# Side-chain replacements in a minibinder for the beta sliding clamp

The binding site on the beta sliding clamp poses a problem of mixed chemistry. Formed largely from loops, it sets leucine, proline and methionine side chains among arginines, small polar residues and exposed backbone. A binder must cover the nonpolar surface without leaving the polar groups stripped of both water and partners.

The target sequence is: MKFTIQKDRLVESVQDVLKAVSSRTTIPILTGIKIVASDDGVSFTGSDSDISIESFIPKEEGDKEIVTIEQPGSIVLQARFFSEIVKKLPMATVEIEVQNQYLTIIRSGKAEFNLNGLDADEYPHLPQIEEHHAIQIPTDLLKNLIRQTVFAVSTSETRPILTGVNWKVEQSELLCTATDSHRLALRKAKLDIPEDRSYNVVIPGKSLTELSKILDDNQELVDIVITETQVLFKAKNVLFFSRLLDGNYPDTTSLIPQDSKTEIIVNTKEFLQAIDRASLLAREGRNNVVKLSAKPAESIEISSNSPEIGKVVEAIVADQIEGEELNISFSPKYMLDALKVLEGAEIRVSFTGAMRPFLIRTPNDETIVQLILPVRTY

The starting design, a helical minibinder of 66 residues, is: MTKLEKLEKRAKRLIKESGGNGYPKFLLFLVKVARWNLKPGSPAYEELLDYIEEEADEYEEEAKEQ

The two are predicted to dock like this:
């Protein structure tokens, strides 16, 4: 194998596939990146068995020559060393040549690195997925779907199905749901697919987090193919494969209260900042609790009391306070997590009582729902 | 009846008695997580059933104090 490649494109592809490489694998060859030079260009692959990422660089893009392939072939190089070397190479072009016994020479200007490689034939093959019936979602919408749900997954290995985001597709609508049993994030989006196509899968939260890091900030379409065991995301020059979690995610629609007894409308930033200030005292000991008091036609009071440190009390002007007087306690972490992903100048918070779950929404946006279980008084 | 079946009935009763409170609805959700995704008798299964029972006990204690 011997080829010459533009350094900036090499670095970009290596950084993308590196997101799939784990330093803590039981399969030694997966600590490496697979490189395949063919007549069409060069591909790079990283995998940890659950996530696999392939980046392909063609010989030309438009009128620009990106890769020159002198000899096709393949190699696996240790990802840790290869990734650091390519970032530090001095010139705009890089030559990579595999010699006898997998010795690989990386040259740029007067710099020369010699790495021992492994036989690429021993690297696991990527899943074979037919790209029929792809779902197409704009990149910016997909990044928002991830940002607005993935934070709410469980971190507990004892409840594996809850460590992923449930993706349910029915009637041309995607419903993304995540919960750790203490809070729930729900996000809807319309899809341009036939109404008779349906899916119900659970995508690992880790996979969605890593995917979001690779996606650009634009409105180009991401092709998504869902199978029984895997999901493929195709964006730019990258194929992102993720294993689906095995199991059944219970229906969450019955968890969402339909009625309310107290509703408030407040400025998002002012509310977030008040909760953030109150949270400073709430972190002491095991009393990580913030209290909200709402009195209709008056004001909202945010407070926190830590016996060893002190207390904070802050009044907030609400645009609207309707219904019954309420005193409710909650985790500032869950509230801040929810508030940080909501868009818009105002939020609506709907309560059904002091010991009952409450909802956080953006007015005029029915696509995002955040649910929090209140903290019981000690 | 099994412990899971007892907890399911308990959660459904609490939902009805409370007029649809979200706490027992989440207990029922966790019963379904255990039933559909965990192997009976495994450590994770038993831990989740114990958690559901403890949460149900605490919920009922608070309801008595009303």

All structures and outcomes described here are computed, and none is measured. Each trial makes its replacements in the running best binder and is compared with it.

## Glu47→Asn

With Glu47→Asn, predicted binding moves sharply downward, and the starting design is kept. Glu47, in helix 3, only grazes the target's Thr158, yet the variant cannot be placed reliably on the clamp. So slight a contact does not explain the loss.

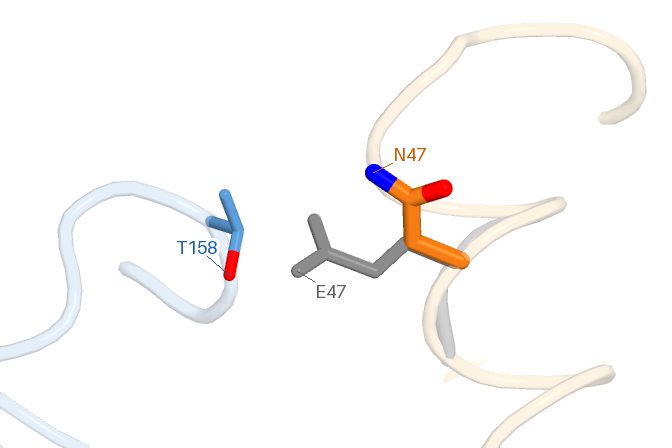
Glu47→Asn is overlaid on the earlier pose near target Thr158, with the old side chain gray, the new one orange and target residues blue. The close-ups each come from a single predicted structure, whose polar contacts are dashed; some don't hold up in repeat predictions, and the text doesn't count them.

## Glu55→Met

Glu55→Met improves predicted affinity over the running best and is carried forward. The glutamate in helix 3 has no steady partner, whereas methionine brushes the target's Ser181 and Leu373. An uncharged chain plausibly suits this partly nonpolar spot. Contacts also appear elsewhere, including a salt bridge from binder Glu47 to target Arg159.

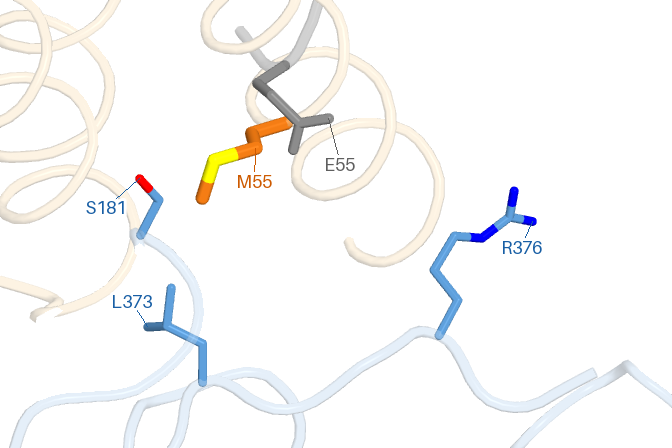
Glu55→Met is shown with target Ser181, Leu373 and Arg376.

## Asn21→Arg and Glu62→Asp

For the variant with Asn21→Arg and Glu62→Asp, binding is predicted to deteriorate greatly. Beforehand, the binder's loop residue Asn21 rests against target Arg356, while Glu62 in helix 3 meets target Met355 and forms a salt bridge with Arg376. The variant has no dependable pose. Repulsion between arginines or the shorter reach of aspartate could be responsible.

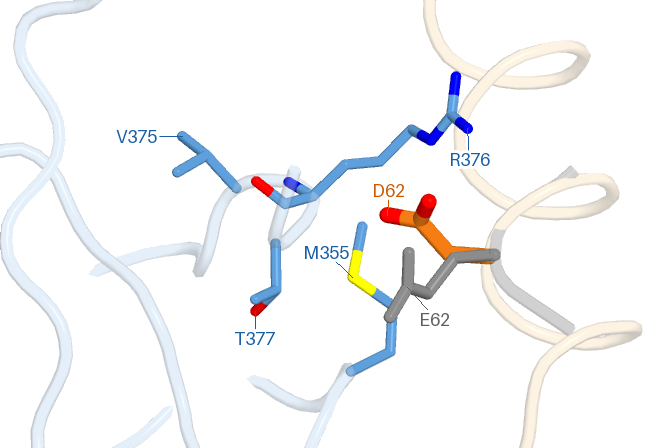
Glu62→Asp is overlaid on the earlier pose near target Met355 and Arg376.

## Asn21→Tyr and Asn37→Tyr

Together, Asn21→Tyr and Asn37→Tyr send predicted binding steeply downward. Asn21 adjoins the target's Arg356, and Asn37, in helix 2, touches the target's Ile161 and hydrogen-bonds to the backbone of Asn248. No reliable complex emerges with the tyrosines. Either ring may be too bulky, but their effects cannot be separated.

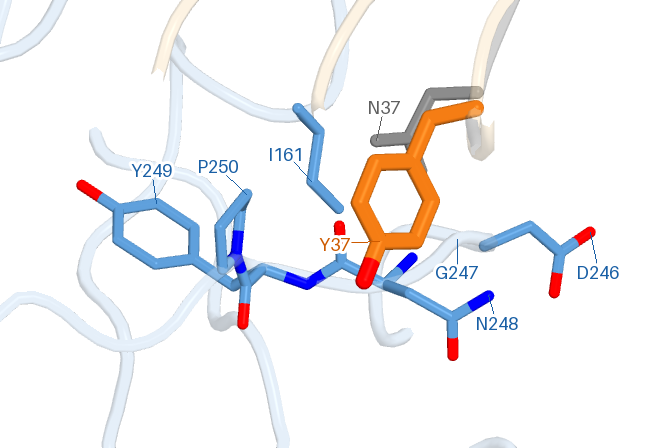
Asn37→Tyr is overlaid on the earlier pose near target Ile161 and Asn248.

## Asn37→Ser

Asn37→Ser greatly diminishes predicted affinity versus the running best. Serine is polar but probably too short to reproduce the amide's contacts with target Ile161 and the Asn248 backbone, and the binder's placement becomes uncertain. Position 37 is thus sensitive even when changed alone.

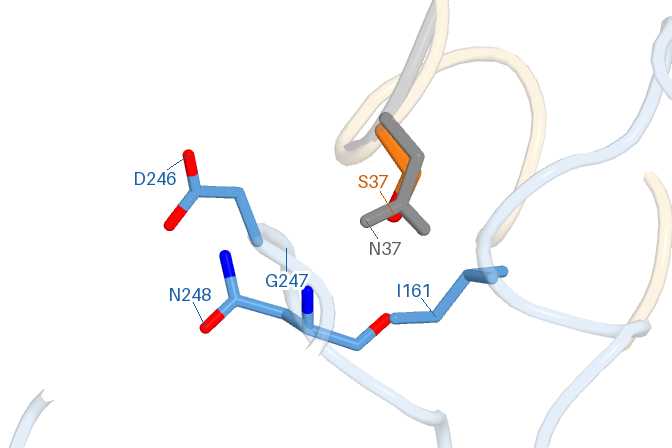
Asn37→Ser is overlaid on the earlier pose beside target Ile161, Gly247 and Asn248.

## Phe29→Leu

For the Phe29→Leu variant, modelled binding deteriorates severely. From helix 2, the phenyl ring contacts the target's Leu162, Thr179, Tyr249, Pro250, Thr252 and Leu255. Leucine retains only Pro250, which suggests that nonpolar character is insufficient without the reach to occupy this pocket. Phe29 stays.

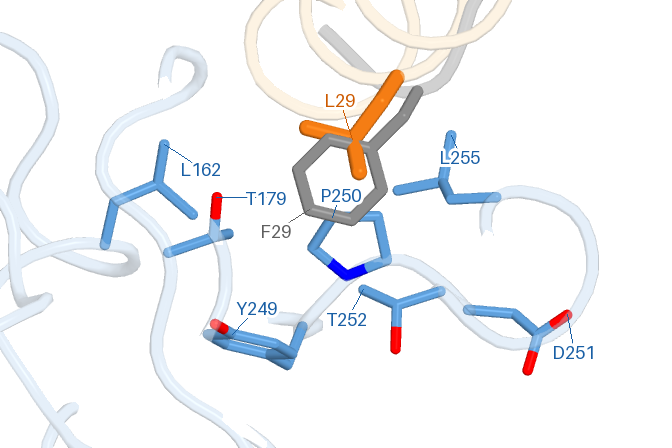
Phe29→Leu is shown among target Leu162, Thr179, Tyr249 and Pro250.

## Tyr51→His

Tyr51→His moves predicted binding upward and joins Met55 in the running best. Tyrosine, in helix 3, lies against the target's Arg159, Ser181 and His182 and hydrogen-bonds to His182. Histidine keeps the Arg159 contact and bonds to Ser181 instead. The smaller ring may fit these polar loops more comfortably.

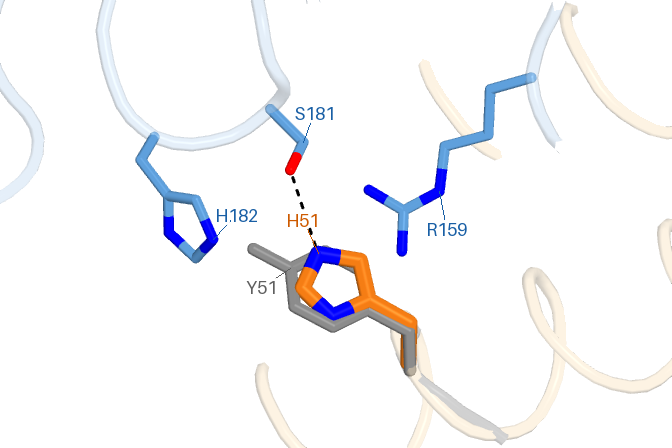
Tyr51→His is shown with target Arg159, Ser181 and His182.

## Ser18→Trp and Phe26→Ile

Ser18→Trp with Phe26→Ile diminishes predicted affinity, and neither is kept. In helix 1, tryptophan preserves the backbone hydrogen bond to target Arg356 and adds packing against it. In helix 2, isoleucine keeps target Leu255 and Leu373 but loses Thr179, Ser181, Leu184 and Leu371. Poorer filling of that pocket is a likely cause, although tryptophan may contribute.

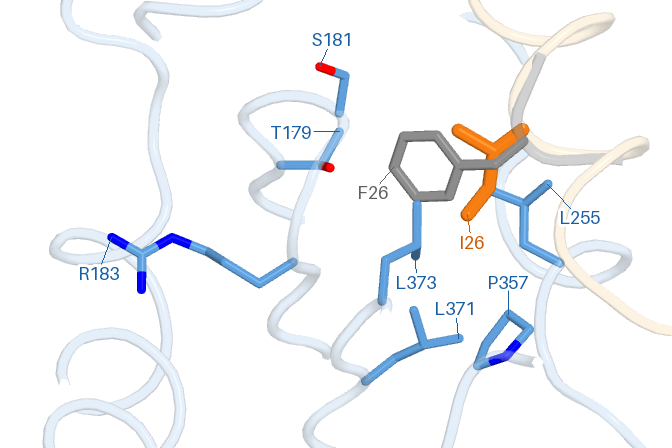
Phe26→Ile is shown among target Thr179, Ser181, Leu255, Leu371 and Leu373.

## Leu38→Met

For the Leu38→Met variant, predicted binding persists essentially unchanged, and leucine stays. This binder loop residue skims the target's Thr158 and Pro160, and methionine skims only Thr158, consistent with a peripheral position.

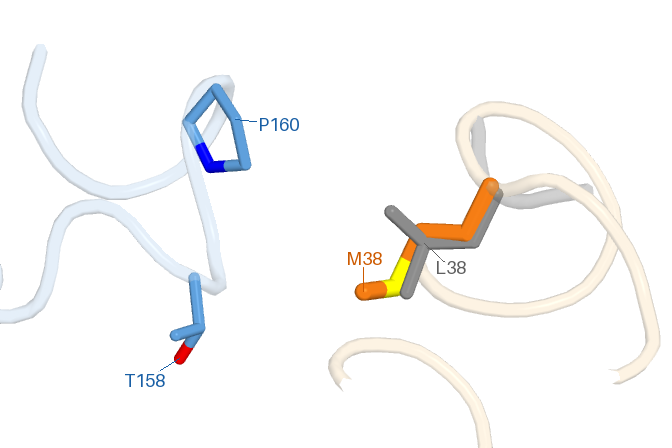
Leu38→Met is shown near target Thr158 and Pro160.

## Glu62→Ile

Glu62→Ile shifts predicted binding in neither direction to any real extent and is not adopted. Isoleucine gives up the salt bridge with target Arg376 but still lies against that residue and Met355. The charge therefore seems dispensable when nonpolar contact remains.

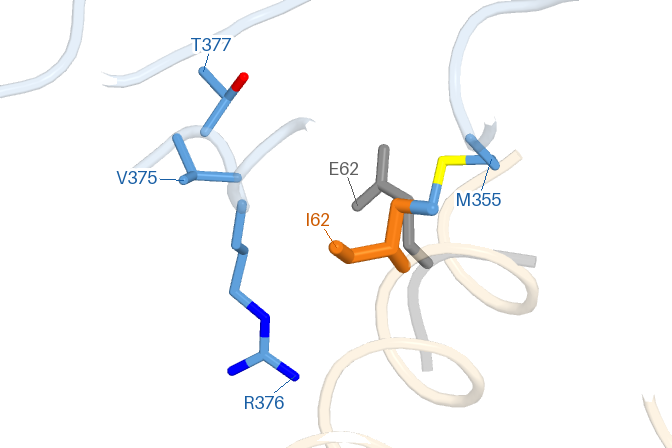
Glu62→Ile is shown with target Met355 and Arg376.

## His51→Trp

His51→Trp leaves predicted affinity far below that of the running best. Histidine touches target Arg159 and hydrogen-bonds to Ser181, whereas the tryptophan variant finds no convincing placement. Because tyrosine is accommodated and histidine preferred, the fused indole is probably too large.

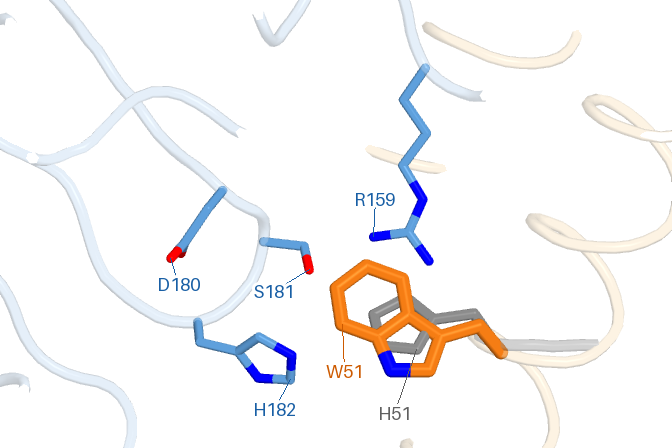
His51→Trp is overlaid on the earlier pose near target Arg159, Ser181 and His182.

## Leu38→Val

For the Leu38→Val variant, binding is expected to stay about the same, and the running best stands. Leucine's glancing contacts with target Thr158 and Pro160 disappear, as does that of binder Phe26 with target Leu371. None appears to contribute much.

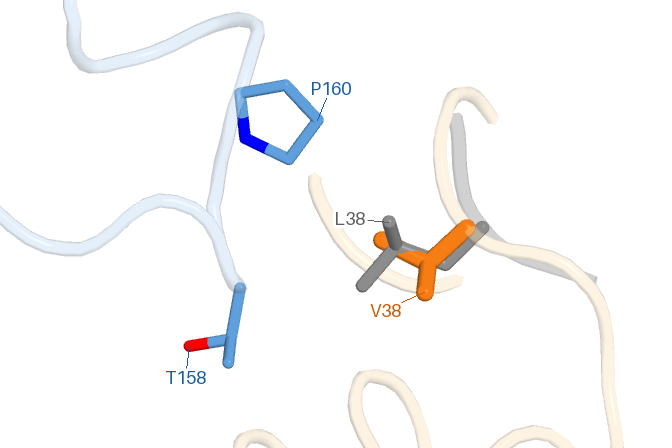
Leu38→Val is shown near target Thr158 and Pro160.

## Phe26→Met and Glu62→Met

With Phe26→Met and Glu62→Met, predicted binding moves upward, and both are carried forward. Met26 covers less of the pocket than the ring but retains the target's Ser181, Leu255 and Leu373. Met62 loses the salt bridge while extending its packing from target Met355 and Arg376 to Pro374 and Val375. Binder Lys25 also gains a hydrogen bond to the backbone of target Ser254. Flexible side chains may let the helices settle better, though neither replacement can be credited alone.

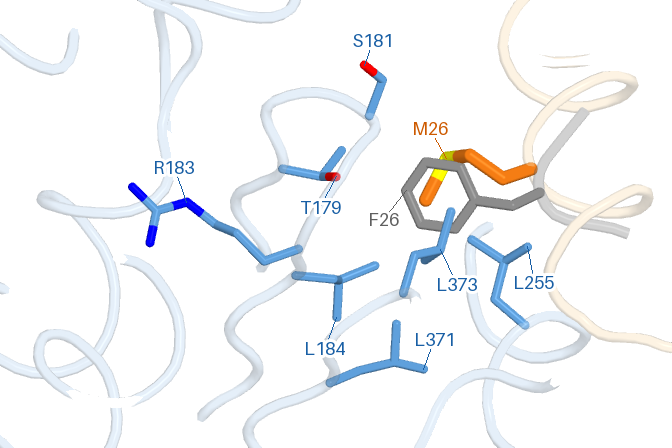
Phe26→Met is shown among target Ser181, Leu184, Leu255 and Leu373.

## Asn21→Asp and Tyr23→Arg

Asn21→Asp with Tyr23→Arg lowers computed affinity, and the pair is dropped. Aspartate trades a hydrogen bond to the target's Met355 backbone for a salt bridge with Arg356. In helix 2, Tyr23 lies against target Leu373 and Pro374; arginine keeps Leu373 and bonds to the backbone of Met355 and Pro374. Binder Met26 meanwhile loses target Leu373. The new polar interactions may not repay the cost of desolvating charges and disturbing nearby packing.

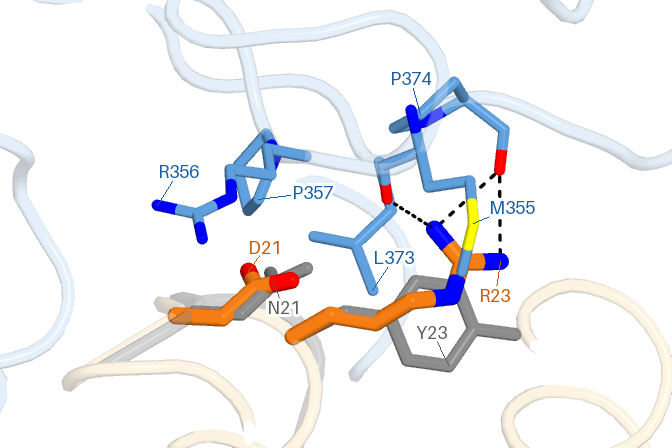
Tyr23→Arg and Asn21→Asp are shown with target Met355, Arg356, Leu373 and Pro374.

## Phe29→Met

For the Phe29→Met variant, modelled binding holds roughly steady, and phenylalanine is kept. Methionine reaches the target's Thr179 and Pro250 but loses Leu162, Tyr249 and Thr252. Its longer, unbranched chain may enter the pocket where leucine cannot, although the two are tested in different backgrounds and the contacts only partly explain the tolerance.

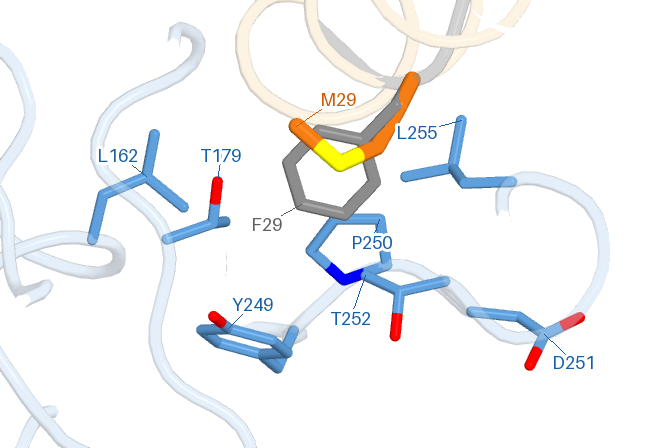
Phe29→Met is shown among target Leu162, Thr179, Tyr249 and Pro250.

## Ala44→Leu

Ala44→Leu gives no clear movement in predicted binding and is not adopted. Alanine, in helix 3, touches target Thr158, and leucine extends to Pro160 as well. The added contact may be too exposed to matter.

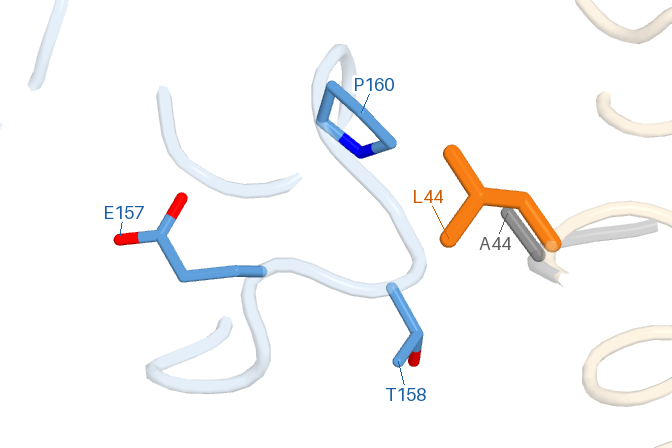
Ala44→Leu is shown with target Glu157, Thr158 and Pro160.

## The design with Phe26→Met, Tyr51→His, Glu55→Met and Glu62→Met

The best design overall carries these four replacements and is predicted to bind far better than the start, with a confidently modelled interface.

Its sequence is: MTKLEKLEKRAKRLIKESGGNGYPKMLLFLVKVARWNLKPGSPAYEELLDHIEEMADEYEEMAKEQ

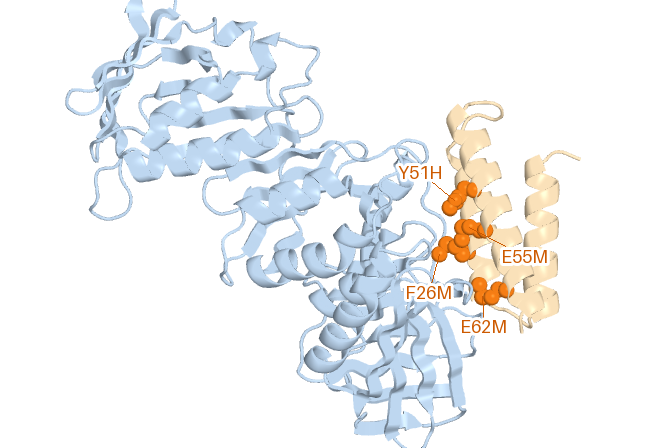
The final complex is shown with the target pale blue, the binder pale orange and the side chains that differ from the start as orange spheres.

The predictions favor a nonpolar face on binder helix 2 with enough reach to enter the target's pockets. Position 29 accepts phenylalanine or methionine near target Thr179 and Pro250, while leucine fares badly. Position 26 works with phenylalanine or methionine against target Leu255 and Leu373, although the evidence for methionine, and against isoleucine, comes from paired replacements. On helix 3, methionine is favored over glutamate at 55, and position 62 can do without its charge if it still covers target Met355 and Arg376.

Around this face, the predictions favor polar side chains of closely matched size: asparagine at 37 for the target's Asn248 backbone, and histidine at 51 for its Arg159 and Ser181. Binder positions 38 and 44 tolerate the nonpolar alternatives tried but gain nothing from them. The changes to avoid are shortening Asn37, enlarging position 51 to tryptophan and, more tentatively, disturbing Asn21 or Tyr23, since every paired replacement involving them lowers predicted affinity.